# Mutating a nanobody against a Pseudomonadota glutaredoxin

The target is a glutaredoxin from Pseudomonadota: MAIVTMYYSDSCPFCKNAEKLLLSKGVEVDKIDTQQEPERFADIIAQIGSDSVPQIFIDGKHIGGFDDLSELDMDDELEPMLGLS

The starting nanobody, numbered sequentially like the target, is: QVQLQESGGGLVQPGGSLRLSCAASGSISEFSIMGWYRQDPGKGRELVALILRSGEPLYAGSVKGRFTISRDNAKNTVYLEMSSLKPEDTAVYYCNAKRRSGGYDSENFWGQGTQVTVSS

The two are predicted to dock like this:
């Protein structure tokens, strides 16, 4: 089972969609509230060059936002990346 | 070479207000994120506020509701408006900017700092 991390905010509608998709695969999501951990989010923004949410990492690999996650799922690539057969 | 210059610090009574400015020598649109940190003597720097490229602010819990960060891209300046100041806000305040430097590396730029003292 992969370690899934998602940076989110309470005002982010796509964050709920991303979480629902990941939970539908039976994985746990380590959610990081950008308002509660702003320094941690600042480091990610500097690393990836984007300040949008959600930002999703699987086993430390940057996936992107909901559109990127959804695209992987539609291409049948998401489950293998999560360690699900 | 990017230079950051803070101004607006000073001595103020509890409950007072100050506005800090951070002027950049170049375009601030090139930074992934800018913000303010503060430091007491003998301690590490702690985050105060961040301003995203989108203009969305993020705040440390201790200043939320009292401080406002904003940016003016045309003036290449970031502001920190501080109100309801408390003695525990006394610190040197530093402007910070971060830029992606290739791959997943980043550069940090710091100003020289401006002293804020909240005392009777």

All structures and binding outcomes here are computed rather than measured.

## Step 1: I33V and S106K

With I33V and S106K, the interface is likely worse than that of the parent sequence, the best design so far. Binder I33 in CDR1 packs against target helix residues A42 and I45, and S106 in CDR3 rests on target A46. Valine shortens a hydrophobic contact, while lysine brings length and charge to a small site. The variant has no reliable pose, and either mutation could be responsible.

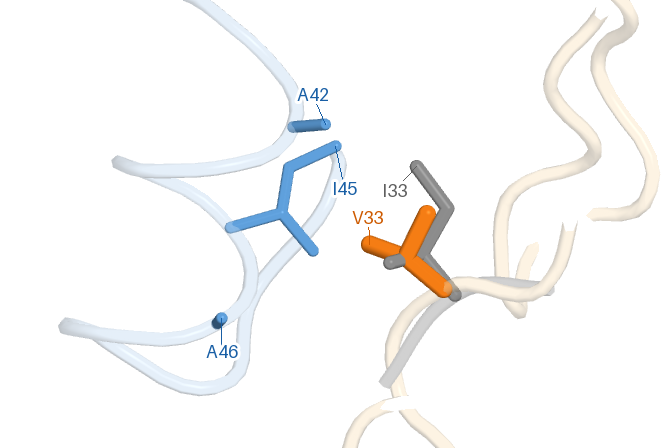
I33V overlaid on the parent pose near target A42, I45 and A46, with the old side chain gray, the new one orange and target residues blue. Each close-up shows one of several predicted models, with close polar atoms joined by dashes; only those that persist from model to model count as bonds in the text.

## Step 2: L52K

L52K diminishes predicted affinity. Binder L52 in CDR2 packs against target loop residue D51, so a salt bridge might seem possible, but the lysine variant cannot be placed confidently. Leucine's compact, nonpolar shape may matter more here than an opposite charge.

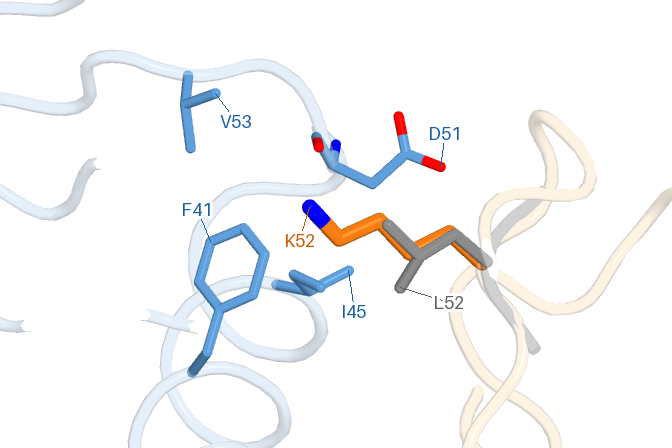
L52K overlaid on the parent pose, with target F41, I45, D51 and V53.

## Step 3: L52I and Y104F

After L52I and Y104F, the binder is expected to hold the target more loosely. Isoleucine moves the branch point of the side chain lying against target D51. Phenylalanine removes the hydroxyl from the CDR3 tyrosine that packs on target Q47. Both changes are conservative, yet the pose becomes uncertain, and their effects cannot be separated.

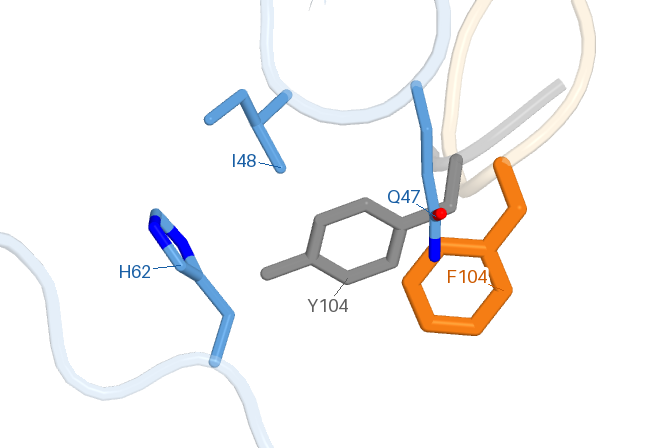
Y104F overlaid on the parent pose, with target Q47, I48 and H62.

## Step 4: S32P and L52Y

S32P and L52Y modify the binder next, and its predicted affinity falls. Binder S32 only grazes target I45, A46 and G49, but proline could constrain CDR1. Tyrosine puts a large ring where leucine meets target D51. No dependable pose emerges. Every replacement of L52 so far appears in a weaker design, although only lysine is tested alone.

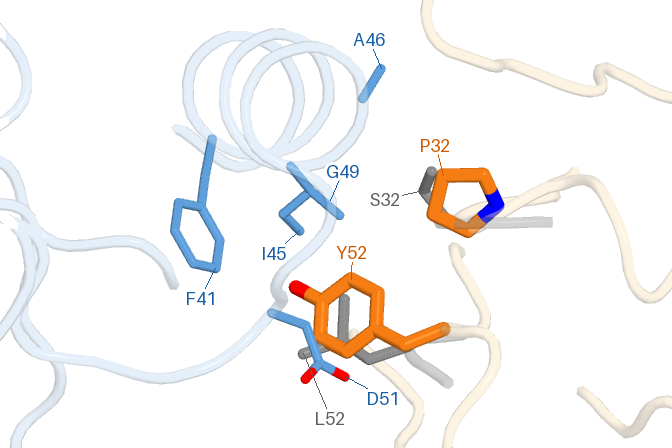
L52Y and S32P, with target F41, I45, A46, G49 and D51.

## Step 5: S32T and R53L

If the binder takes on S32T and R53L, its engagement with the target will likely be impaired. Threonine adds a methyl group at a marginal contact. Binder R53 hydrogen-bonds to target D51 through its backbone, which leucine could also do, though a nonpolar side chain may be unwelcome beside that acid. Without a trustworthy pose, this remains conjecture.

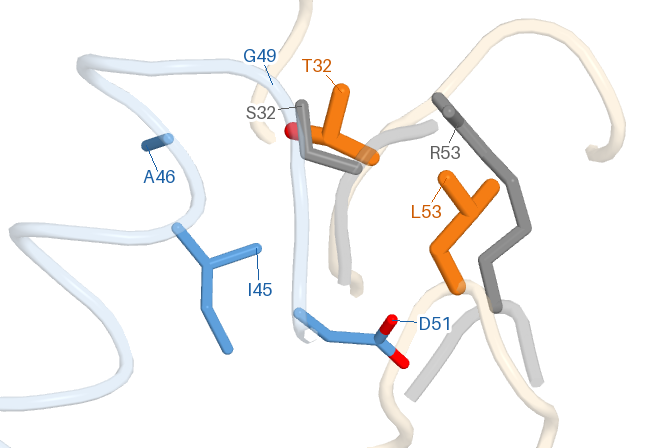
S32T and R53L, with target I45, A46, G49 and D51.

## Step 6: D105E

The D105E interface is likely worse than the parent's. Binder D105 in CDR3 only brushes target A46, and glutamate keeps its charge while adding one methylene. The variant's placement is uncertain, and so faint a contact does not explain the loss.

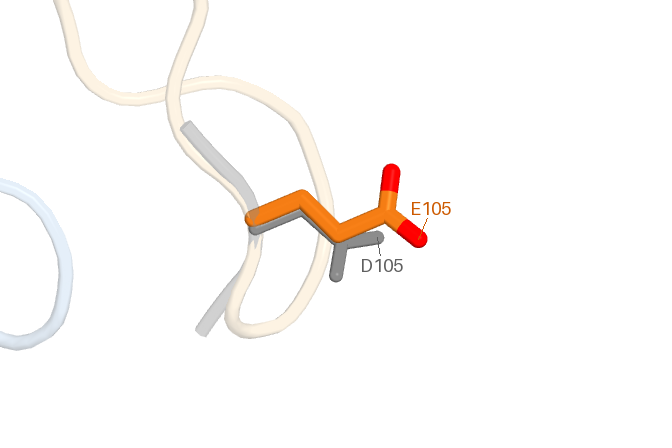
D105E overlaid on the parent pose, with no target residue close enough to draw.

## Step 7: R100G

Predicted affinity is diminished by R100G. Binder R100 in CDR3 packs on target I48 and hydrogen-bonds to its backbone. Glycine has no side chain for either job and may also loosen the loop. No convincing pose is found, and the starting sequence remains the parent.

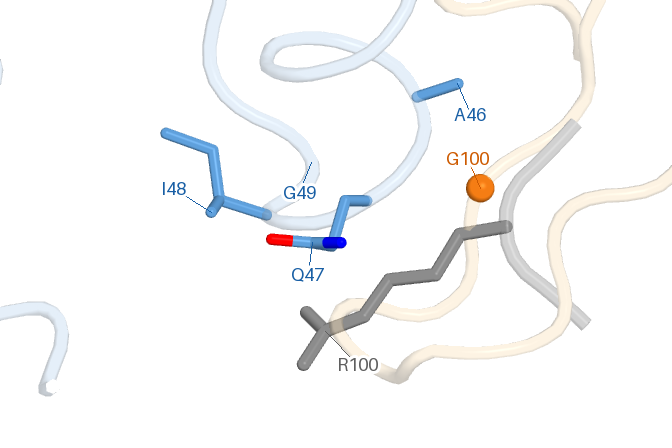
R100G, with target A46, Q47, I48 and G49.

## Step 8: Y59W and R100S

After Y59W and R100S, the binder is predicted to grip more tightly, and both mutations enter the parent sequence. In CDR2, W59 skims target Q35 and P38 just as tyrosine does. S100 gives up arginine's hold on target I48 and only lightly touches A46 through G49, while binder Y104 gains packing on target H62.

Arginine's contacts therefore look dispensable, and step 7 may instead reflect glycine's flexibility. Serine might let CDR3 settle differently, but neither mutation is tested alone here.

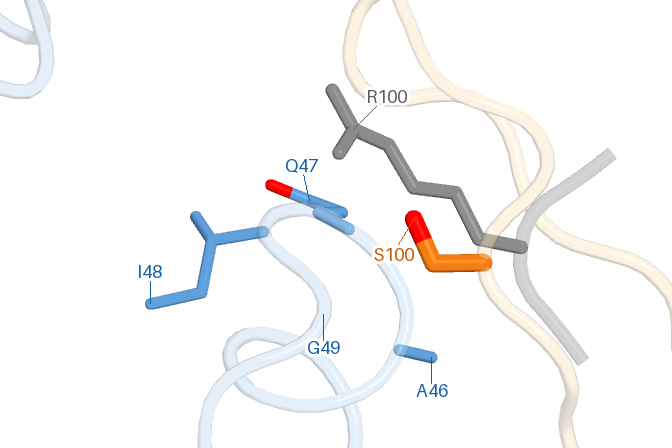
R100S, with target A46, Q47, I48 and G49.

## Step 9: M34V

With M34V, modelled affinity falls. Binder M34 in CDR1 has no steady contact with the target, so the interface offers no direct explanation for the uncertain pose that results. This position usually points into the nanobody core, where a shorter, branched residue could disturb the support for neighboring I33.

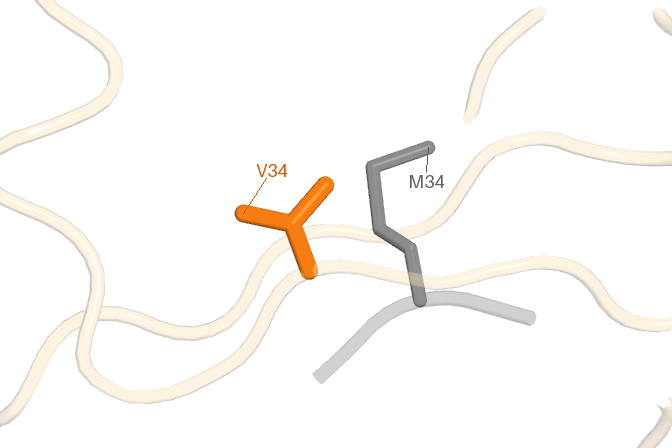
M34V, with no target residue close enough to draw.

## Step 10: E56F

If the binder takes on E56F, its engagement will likely be severely impaired. Binder E56 in CDR2 lies just within reach of target loop residue Q35. Phenylalanine replaces a charged hydrogen-bond acceptor with a bulky nonpolar ring, which may suit this polar edge poorly. The variant has no credible pose to confirm that.

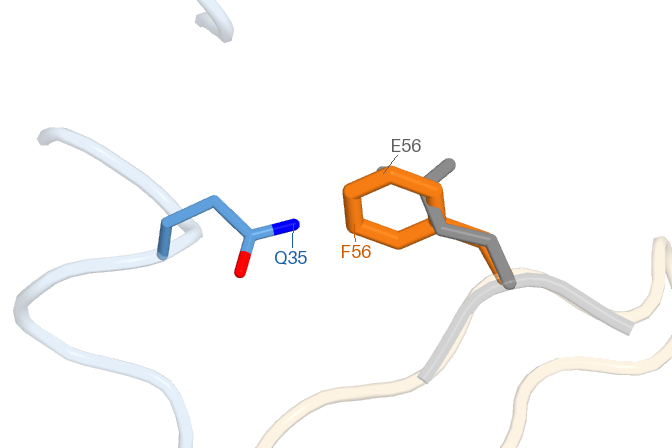
E56F overlaid on the parent pose, with target Q35.

## Step 11: I33L and R53S

The interface with I33L and R53S is likely worse than the parent's. Leucine reshapes the side chain fitted against target A42 and I45, while serine removes a positive charge near target D51 but could keep the backbone bond. The pose is unresolved. Both replacements of I33 so far accompany losses, but each comes with a second mutation.

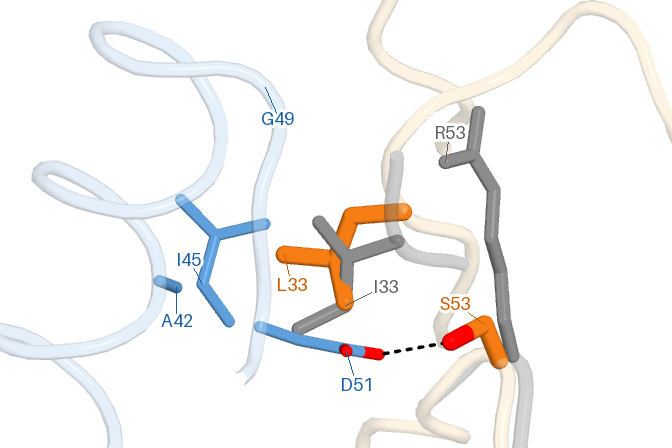
I33L and R53S, with target A42, I45, G49 and D51.

## Step 12: R53K

R53K improves predicted affinity and is carried forward. Lysine keeps the positive charge and the backbone hydrogen bond to target D51, while binder S100 gains a hydrogen bond to the backbone of target Q47. Since the contact at 53 is unchanged, the benefit may come from a subtle adjustment in how the binder sits.

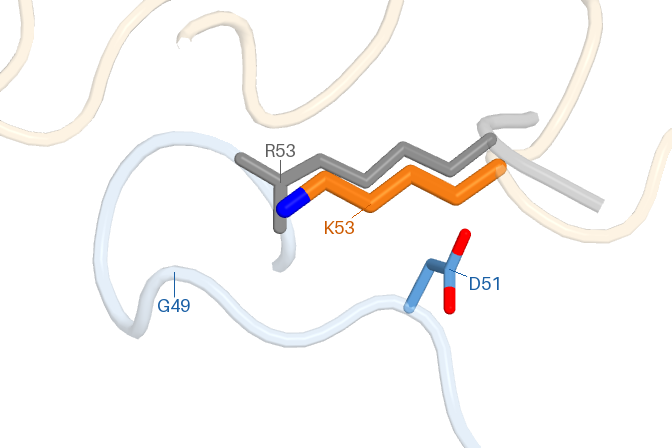
R53K, with target G49 and D51.

## Step 13: P57M and S106T

After P57M and S106T, the binder is expected to hold on far more loosely. The backbone of binder P57 in CDR2 hydrogen-bonds to target Q35, and methionine removes the rigidity that may position it. Threonine could crowd the contact between binder S106 and target A46. With no reliable pose, neither explanation can be singled out.

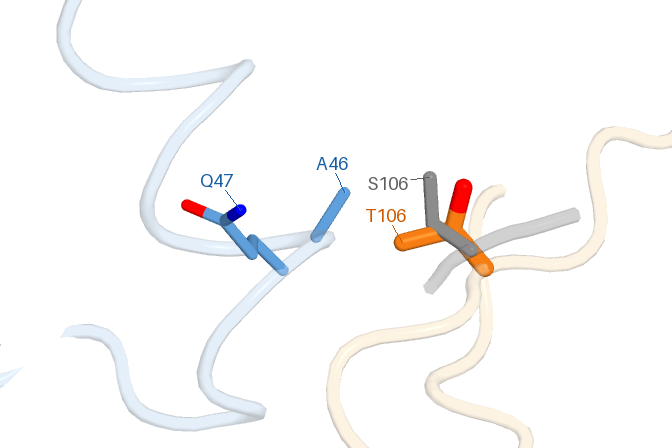
S106T, with target A46 and Q47.

## Step 14: Y104H

Y104H is introduced, and predicted affinity falls. Binder Y104 packs against target Q47, I48 and H62, whereas histidine keeps no steady contact. The smaller, more polar ring appears unable to bridge the end of the target helix and the strand carrying H62.

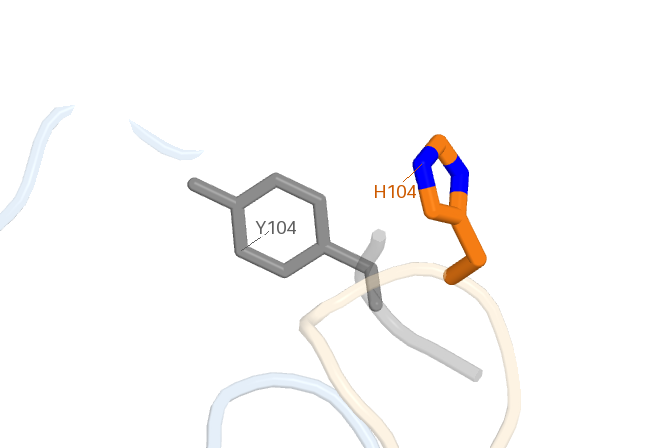
Y104H with the parent laid onto the new pose, and no target residue close enough to draw.

## Step 15: K98V

If the binder takes on K98V, its engagement will likely be greatly enhanced, and this variant becomes the parent sequence. Binder K98 in CDR3 packs on target A46, whereas valine packs on I45. Replacing a long, charged side chain with a short, hydrophobic one plausibly suits this nonpolar helix face.

The pose also shifts. Binder I33 gains packing on target D51, and binder L47 and L58 both reach target A42. Binder S32, L50 and L58 lose packing on target I45, P38 and Q35, respectively. The gain may thus reflect a reseating of the whole interface.

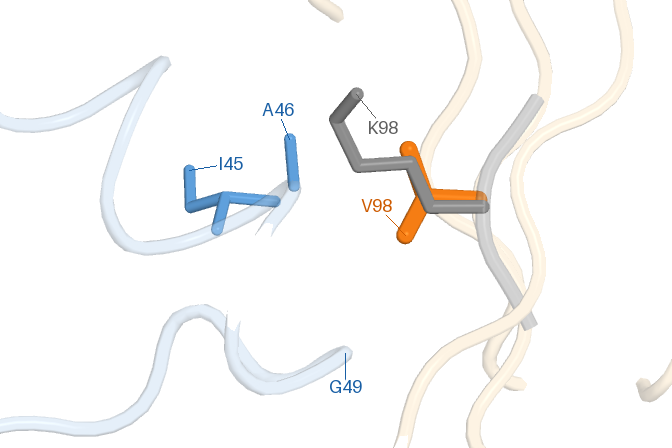
K98V with the parent laid onto the new pose, showing target I45, A46 and G49.

## Step 16: E30D and W59Y

With E30D and W59Y, the interface is likely about equal to the parent's, so the parent stays. Neither acid at binder position 30 in CDR1 contacts the target steadily, and either ring at 59 merely grazes target P38. Binder L58 trades packing on target A42 for Q35. Tryptophan seems unnecessary in this pose, which hints, without proof, that R100S matters more in step 8.

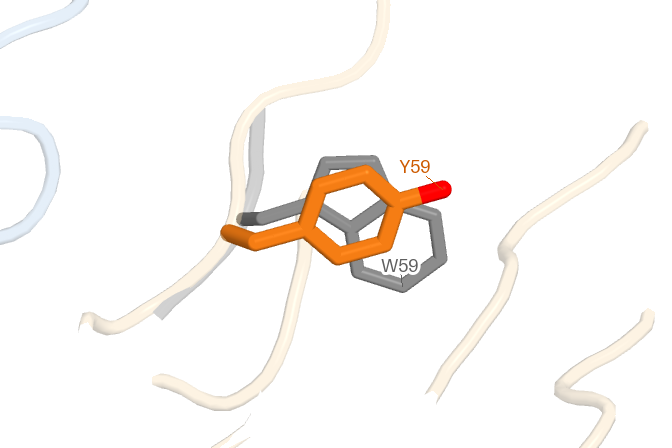
W59Y, with no target residue close enough to draw.

## Step 17: E30D and K53S

Predicted affinity is retained with E30D and K53S, and the parent again stays. Binder position 30 remains out of steady contact. S53 keeps the backbone hydrogen bond to target D51 and adds another to the same residue, perhaps offsetting the lost charge. Serine is therefore tolerated here. That casts suspicion on I33L in step 11, although the pose has since changed.

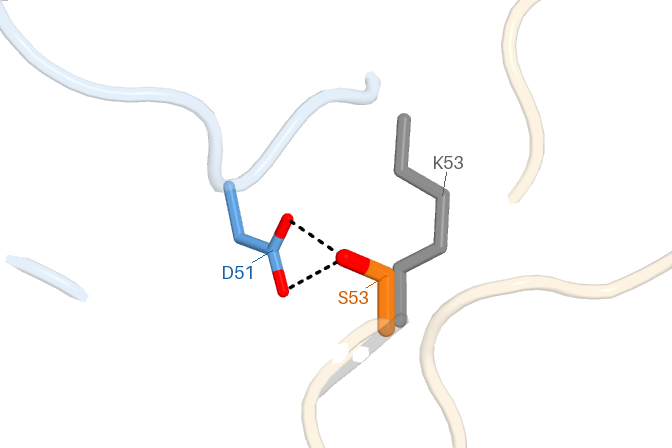
K53S, with target D51.

## What this target wants

The best design comes from step 15 and carries R53K, Y59W, K98V and R100S. It has a confidently modelled interface and is predicted to bind far better than the start.

Its sequence is: QVQLQESGGGLVQPGGSLRLSCAASGSISEFSIMGWYRQDPGKGRELVALILKSGEPLWAGSVKGRFTISRDNAKNTVYLEMSSLKPEDTAVYYCNAVRSSGGYDSENFWGQGTQVTVSS

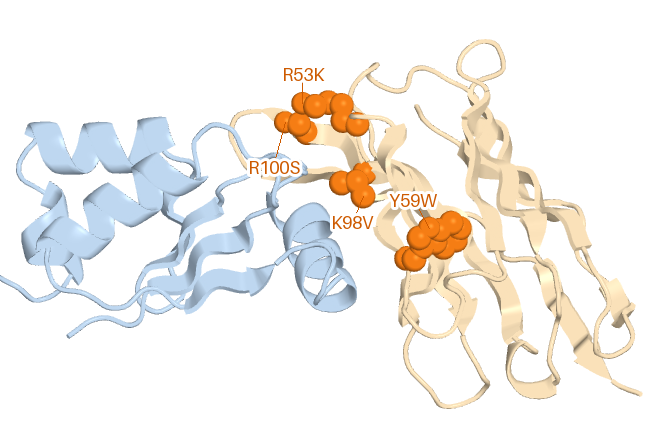
The final complex, with the target pale blue, the binder pale orange and side chains that differ from the start as orange spheres.

The predictions favor hydrophobic side chains along the target helix. Binder I33 and V98 cover target I45, while binder L47, L50 and L58 gather around target A42, with L47 also reaching P38 and E39, and L58 reaching P38 and F41. Valine in place of lysine at 98 gives the clearest gain.

Around this patch, they favor specific shapes and polar contacts. Binder L52 packs on target D51, and position 53 bonds to it through the backbone, with lysine or serine both suitable. Binder E56 and the P57 backbone hydrogen-bond to target Q35. In CDR3, S106 bonds to the backbone of target A46 and Q47, and N108 to that of A46. Tyrosine suits 104, where it packs on target I48, H62 and G64 and hydrogen-bonds to D68 and the G65 backbone.

The predictions argue against lysine at binder position 52, phenylalanine at 56, glycine at 100 and histidine at 104. Even M34V and D105E fare worse despite little or no contact. Changes at 32, 33, 57 and 106 also warrant caution, though that evidence comes only from paired mutations.